The target is an AbiEi antitoxin, a transcriptional regulator from a type IV toxin-antitoxin system in Candidatus Aquiluna sp. UB-MaderosW2red. The site is a patch of helices, loops and strands, and the binder is a nanobody.

Target sequence, possibly a single domain: MDSIVQKIRRSVARQSSDVVLRKDMLRFGSSARVDVALAQLVDIGSLIRIGRGVYAKTRKTASGDVVLEGSFWALSREALSKLGVEYEVHPLIRAWEAGETDQIPMRLIVKTATRVSRKMSVGQIGIEYVSKF

Starting nanobody: EVQLVESGGGLVQTGDSLRLSCAASGSLLFLLGMAWFRQAPGKQRELVARVLDSGKAVYADFAKVRFTISRDTAKQTVYLQMSSLRPEDTAVYYCAVPTFGGTYWGQGTQVTVSS

The two are predicted to dock like this:
Amino acid sequence: MDSIVQKIRRSVARQSSDVVLRKDMLRFGSSARVDVALAQLVDIGSLIRIGRGVYAKTRKTASGDVVLEGSFWALSREALSKLGVEYEVHPLIRAWEAGETDQIPMRLIVKTATRVSRKMSVGQIGIEYVSKF
Amino acid sequence: EVQLVESGGGLVQTGDSLRLSCAASGSLLFLLGMAWFRQAPGKQRELVARVLDSGKAVYADFAKVRFTISRDTAKQTVYLQMSSLRPEDTAVYYCAVPTFGGTYWGQGTQVTVSS
């Protein structure tokens, strides 16, 4: 019989997305047991928690460093989409990505129609939610 | 703490090629990608190329044909391959990583192109 950790690990390995939602893992066991399993995957460097119920795939390098499989910005947008949050990217970030400005964006800002209470961050780096640009 | 170290600069002749490297250390999370800037004597620092978090490369007009930006995410390293170098490419080349609240800059590497 597979443990909950093994079931989650297999599910994560099969999905193409680098974003792992806690709610999707609840099909494998109780809330408490799923939380323990997710914490174990964080401890071994397979996942990093970026917000409440939101994890990202990680890997260990040969030197033992834990690195993201994707960028925090891309993972955060993917998480918002998976959570059903409609958002709009700040014009300065869009201009930077299009090569229309040499000014490097200082903040990761999205506009949402509804208030979003879920903090998403890694270290000092986080997503800001605004109602207007 | 993030540190950026550029290397690969030097004195070369018109028509030569150089490959610049920028190695990032520390817990580096590529937010918006990585970029190369350059600053010639008496001029303002200007963007040369950027590689976005998606892997897409975006170039300044002067760099589109002769320069290629690439990255190795496993090594946390970005490269600038420069070909058909000209005296006007003489500058200090800086690696940059945009982050929340600021940009990390390397110390720069000198590229000098003689005629």

Residues are numbered sequentially along each chain, not by an antibody scheme. All structures and binding effects here were computed, not measured.

The first step was T99→M in the binder's CDR3. The starting design had no reliable docked position, so the threonine had no known partners. Swapping in methionine left an about equally good predicted binder. M99 lay against the target's I125, but that hydrophobic contact was evidently not enough, and the parent sequence stayed.

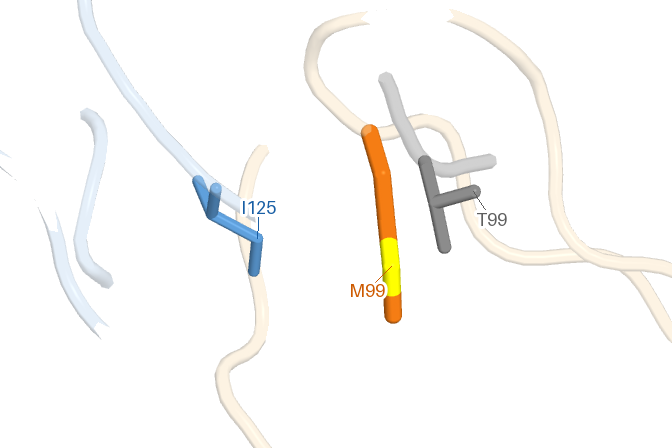
T99→M beside the target's I125, with the old side chain gray, the new one orange and target residues blue. Dashes in these pictures mark polar contacts in a single prediction; the description keeps to bonds found in a majority of the models.

Next came L31→Y/L52→R/P98→D, one swap in each CDR, again with no old contacts to go on. This variant seemed, in the model, to bind about as strongly as the parent sequence. Y31 grazed the target's S71, and D98 met its W96 and I104. R52 leaned on the target's W96, hydrogen-bonded to the backbone there and at T101, and formed a salt bridge with D102. These contacts brought no net gain, and the swaps were dropped.

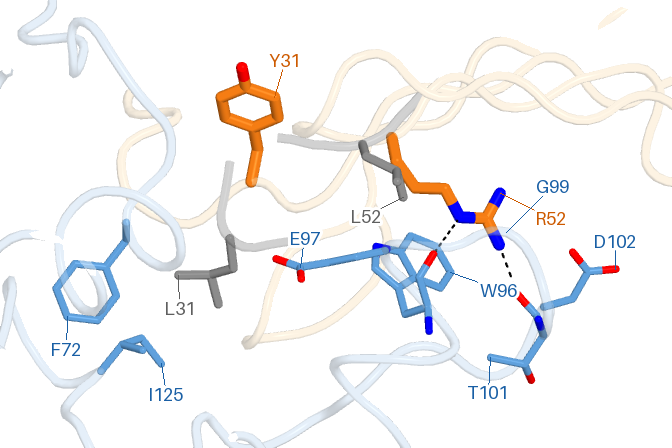
L52→R and L31→Y, with target residues including F72, W96, T101 and D102.

Step three was P98→E alone, replacing a CDR3 proline whose contacts were unknown. The takeaway: predicted binding improved greatly, and this became the parent sequence. The complex now had a credible arrangement, with E98 against the target's W96 and I104. It made no salt bridge, so the benefit may have come from a long, flexible side chain or a change in loop shape. The shorter aspartate had brought no such gain, though it came with other swaps.

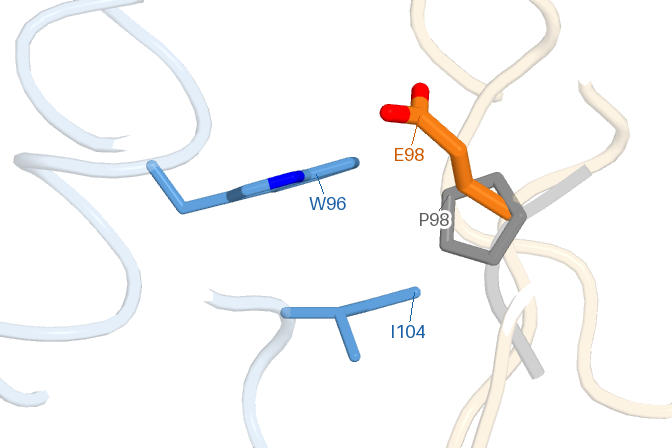
P98→E at the target's W96 and I104, with the two designs superimposed.

R50→Y changed a CDR2 arginine that rested on the target's W96 and hydrogen-bonded to its backbone. Predicted affinity was severely compromised, and the swap was discarded. The model could no longer place the binder with confidence. Arginine can lie along a tryptophan ring while donating a hydrogen bond, a combination the stiffer tyrosine probably could not reproduce here.

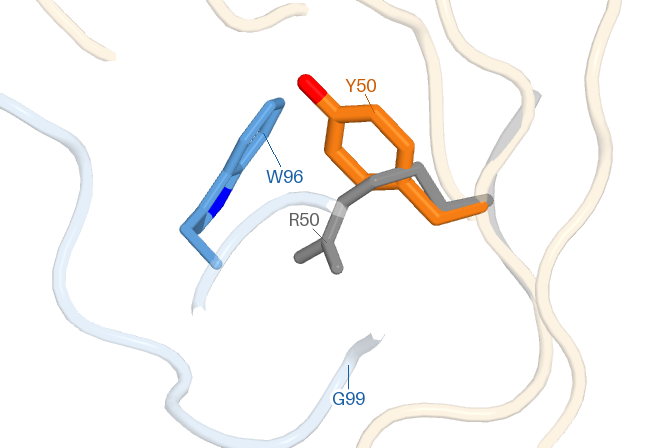
R50→Y near the target's W96 and G99, with the two designs superimposed.

Step five was F30→G/V58→F/G102→R. The binder's F30 had touched the target's F72 and I125, V58 its A98, and G102, lightly, its I104. Together the swaps made a stronger predicted binder and were carried forward. F58 spread across the target's E97, A98 and G99, while G30 and R102 made only faint contact. The binder's L29 now reached the target's I125, and R50 traded its backbone hydrogen bond for a salt bridge with the target's D102. Losing the ring at 30 may have let CDR1 resettle, but no single swap can take the credit.

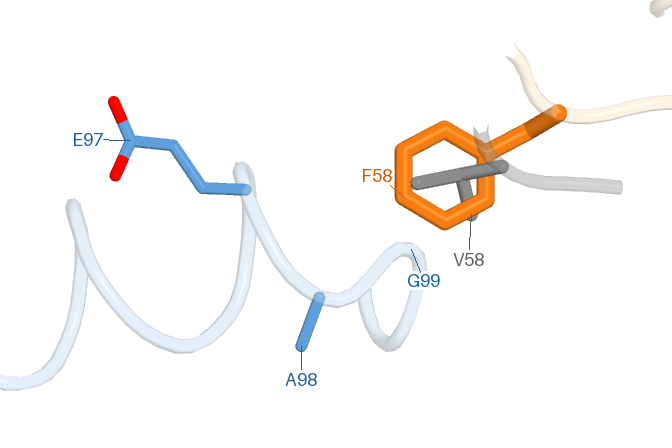
V58→F beside the target's E97, A98 and G99.

G30→F/F58→V/E98→L restored two starting residues and replaced the glutamate lying against the target's W96 and I104. G30 had been brushing the target's I125, and F58 covering E97 to G99. The variant was predicted to bind far less strongly and was set aside. F30 met the target's F72, V122 and I125, V58 only skimmed G99, and L98 kept the glutamate's partners. The binder's L29 lost the target's I125, and D53 its salt bridge to the target's R77. The drop exceeded the previous gain, which casts some suspicion on leucine at 98.

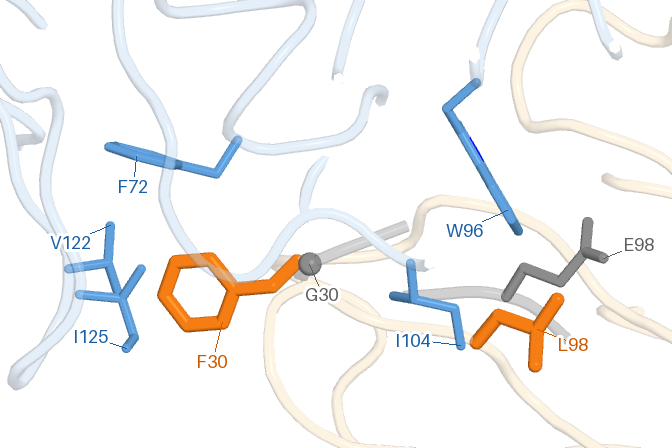
E98→L and G30→F, with the target's F72, W96, I104, V122 and I125.

In L31→V/F58→H/G101→I, the leucine had grazed the target's S71 and W73, and the phenylalanine had covered E97 to G99. The glycine had shared a backbone hydrogen bond with the target's P105. Modelled binding deteriorated sharply, so the parent sequence stood. V31 still brushed the target's S71, H58 hydrogen-bonded to its E97 backbone, and I101 met its I125. However, the bond to P105 vanished, and the binder's F100 lost the target's W73, I93 and P105. A branched residue at 101 may have distorted CDR3.

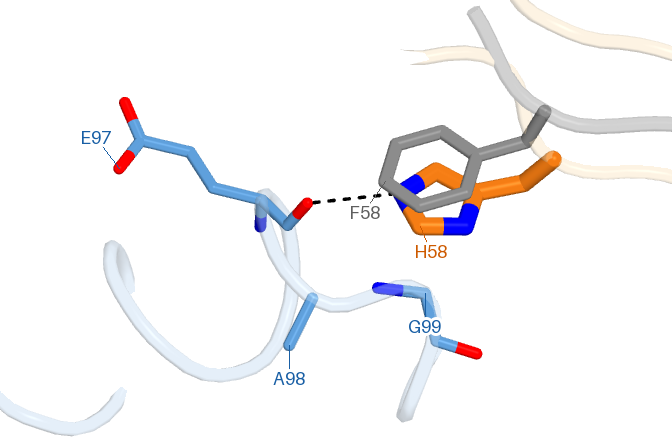
F58→H beside the target's E97, A98 and G99.

G33→R/R50→N altered two binder residues at the target's W96. The glycine had just reached it, while the arginine lay on it and paired with the target's D102. Predicted affinity fell steeply, and neither swap was kept. No dependable complex emerged. Asparagine is probably too short to do arginine's job, and a large residue at 33 may have crowded the tryptophan.

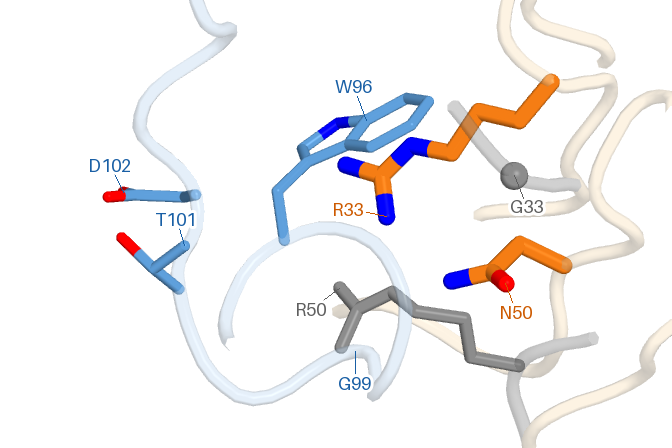
R50→N and G33→R, with the target's W96, G99, T101 and D102.

A57→I/F58→L changed neighbors in CDR2. The alanine had no consistent partner, and the phenylalanine covered the target's E97 to G99. Swapping in the pair gave a stronger predicted binder and a new parent sequence. I57 also stayed clear of the target, L58 touched the same stretch more lightly, and R50 lost its salt bridge. The contacts do not explain this gain.

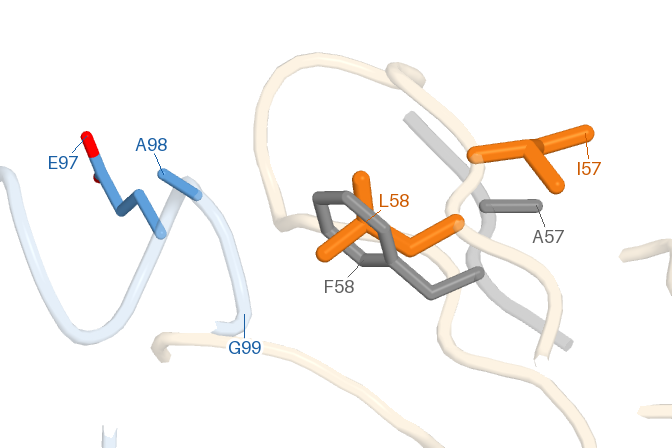
F58→L and A57→I near the target's E97, A98 and G99.

Step ten was L31→I/E98→P. L31 had brushed the target's S71 and W73, and E98 sat against its W96 and I104. This variant appeared to bind far less strongly in the model and was dropped. I31 made no lasting contact. P98 kept the glutamate's partners, but the binder's L29, L32 and F100 each lost one. Given step three, proline is the likelier cause, perhaps through its constraint on the CDR3 backbone.

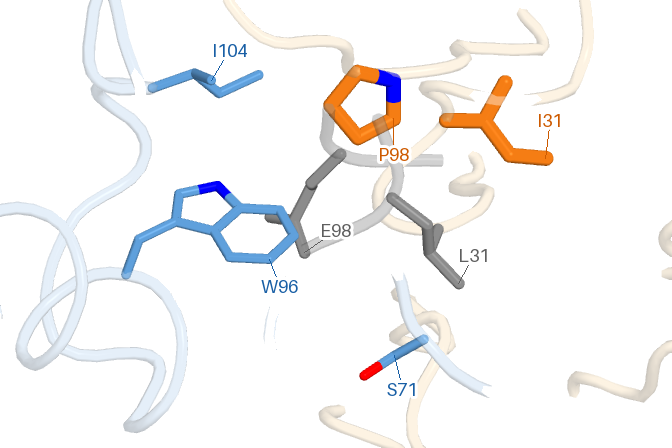
E98→P and L31→I, with the target's S71, W96 and I104.

L32→Y enlarged a CDR1 leucine nestled against the target's W96, I104 and P105. The takeaway was a large loss of predicted binding, and leucine stayed. Y32 kept those partners and added the target's W73 and L108. Meanwhile the binder's F100 lost W73, L29 lost I125, and D53 lost its salt bridge to R77. The larger ring apparently won its contacts at the expense of the rest of the interface.

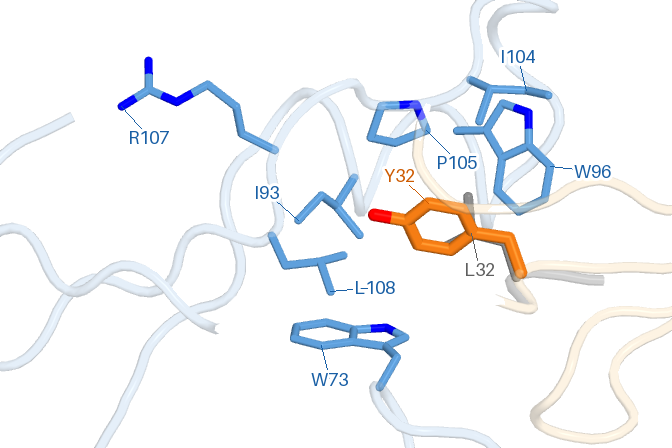
L32→Y among target residues including W73, W96, I104, P105 and L108.

L52→F/R102→L replaced a leucine lying on the target's W96 and E97, and an arginine skimming its I104. Predicted affinity was compromised, though less drastically, and the pair was not kept. Both new residues had the same partners as the old, while the binder's L29 slipped off the target's I125. Added bulk or lost charge may have shifted the fit, but the contacts cannot say which.

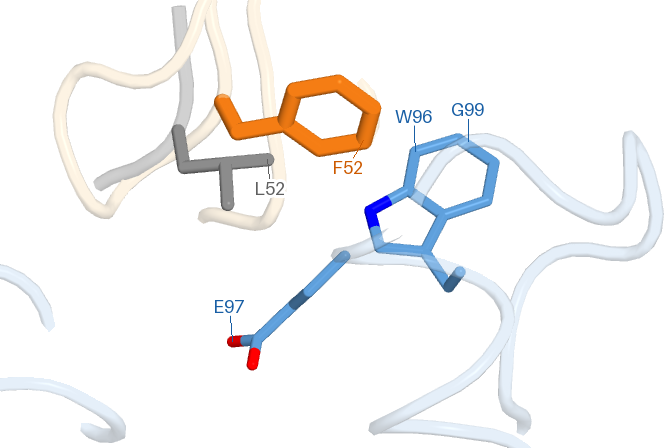
L52→F beside the target's W96, E97 and G99.

L28→Q/T99→Y involved two light contacts, L28 with the target's S71 and T99 with its I104 and P105. The swaps left a much weaker predicted binder and were discarded. The binder's placement became uncertain. A ring between E98 and F100 could have disturbed CDR3, or the polar glutamine could have unsettled CDR1.

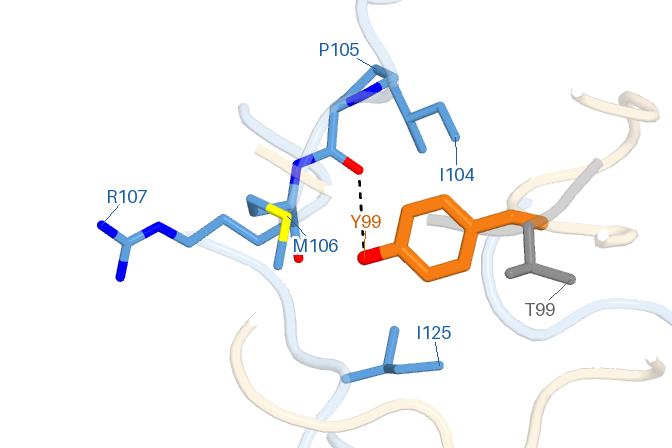
T99→Y with target residues including I104, P105, M106 and I125.

L29→Y changed a CDR1 leucine that touched the target's L68, V122 and I125 and made a backbone hydrogen bond with F72. The variant seemed to bind about as strongly as the parent sequence in the model, and was not adopted. Y29 kept the hydrogen bond and exchanged the target's I125 for V67. This hydrophobic patch appears to have room for a ring, without rewarding one.

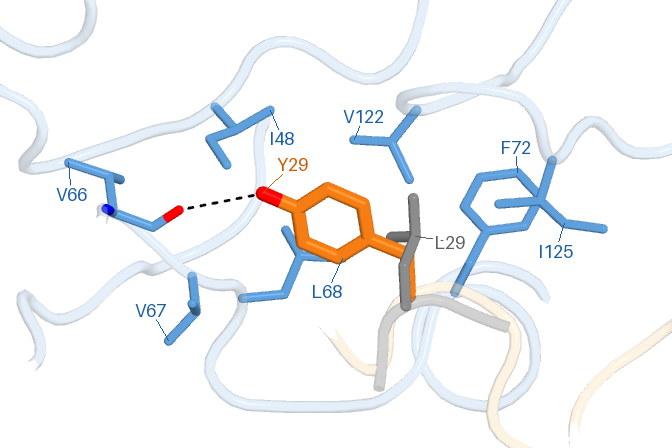
L29→Y with target residues including V67, L68, F72, V122 and I125.

In L32→I/L58→P/E98→K, L32 had met the target's W96, I104 and P105, and E98 the first two of those. L58 had skimmed the target's E97 to G99. Computed binding deteriorated badly, and the parent sequence held. I32 and K98 kept their partners, with I32 adding a backbone hydrogen bond to the target's W96, while P58 lost contact. The contacts explain little, though the charge reversal or proline's effect on CDR2 could be responsible.

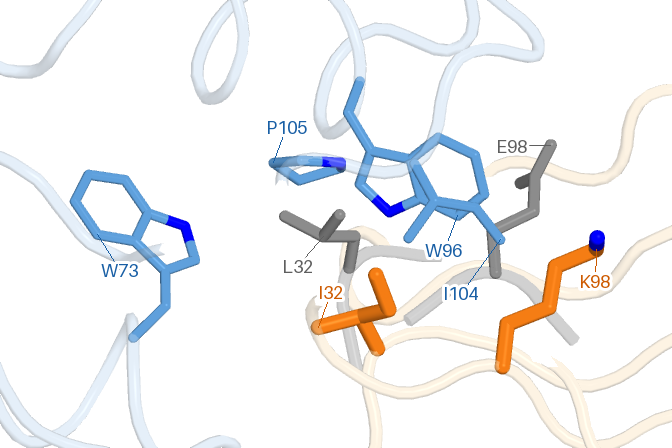
L32→I and E98→K, with the target's W73, W96, I104 and P105.

F100→S replaced a CDR3 ring surrounded by the target's W73, I93, P105, M106, R107, L108 and I125. Predicted affinity dropped heavily, and phenylalanine stayed. S100 reached only the target's L108. The small polar side chain most likely left a largely hydrophobic pocket unfilled.

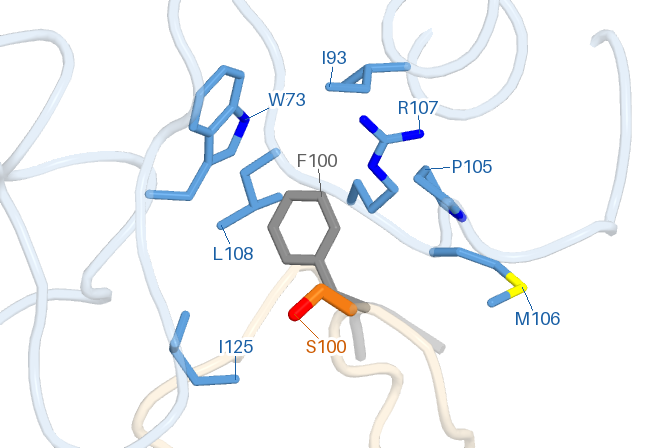
F100→S with the target's W73, I93, P105, M106, R107, L108 and I125.

The best design overall came from step nine. It carried F30→G/A57→I/V58→L/P98→E/G102→R and was predicted to bind far better than the start, with a confidently modelled interface.

Final nanobody: EVQLVESGGGLVQTGDSLRLSCAASGSLLGLLGMAWFRQAPGKQRELVARVLDSGKILYADFAKVRFTISRDTAKQTVYLQMSSLRPEDTAVYYCAVETFGRTYWGQGTQVTVSS

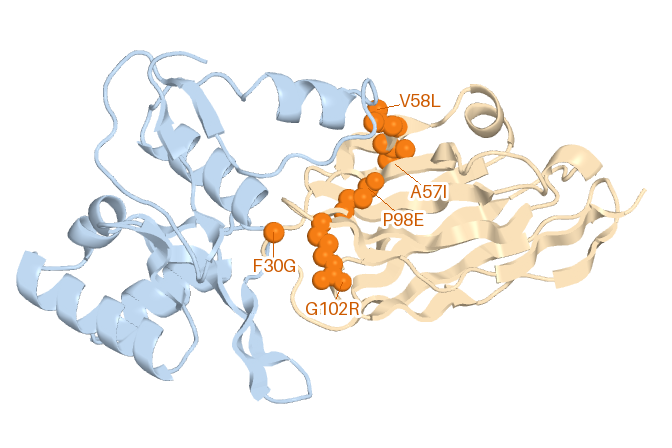
The final complex, with the target pale blue, the binder pale orange and side chains that differ from the start as orange spheres.

The predictions favor a binder that fills the pocket around the target's W73, I93 and L108 with a large hydrophobic side chain, here F100, and surrounds the target's W96. That means leucine at 32, arginine at 50 and glutamate at 98, with leucine at 52 alongside. Position 29 suits leucine or tyrosine against the target's L68 and V122. On the polar side, the best design has backbone hydrogen bonds from L29 and G101 to the target's F72 and P105, and a salt bridge from D53 to its R77.

The predictions argue against proline at 98, tyrosine at 32 or 50, and serine at 100. More tentatively, since the evidence came from combined swaps, they favor glycine at 30, 33 and 101, and isoleucine and leucine at 57 and 58. Extra contacts at one position are no sure gain on this target, especially when they cost the binder its contacts elsewhere.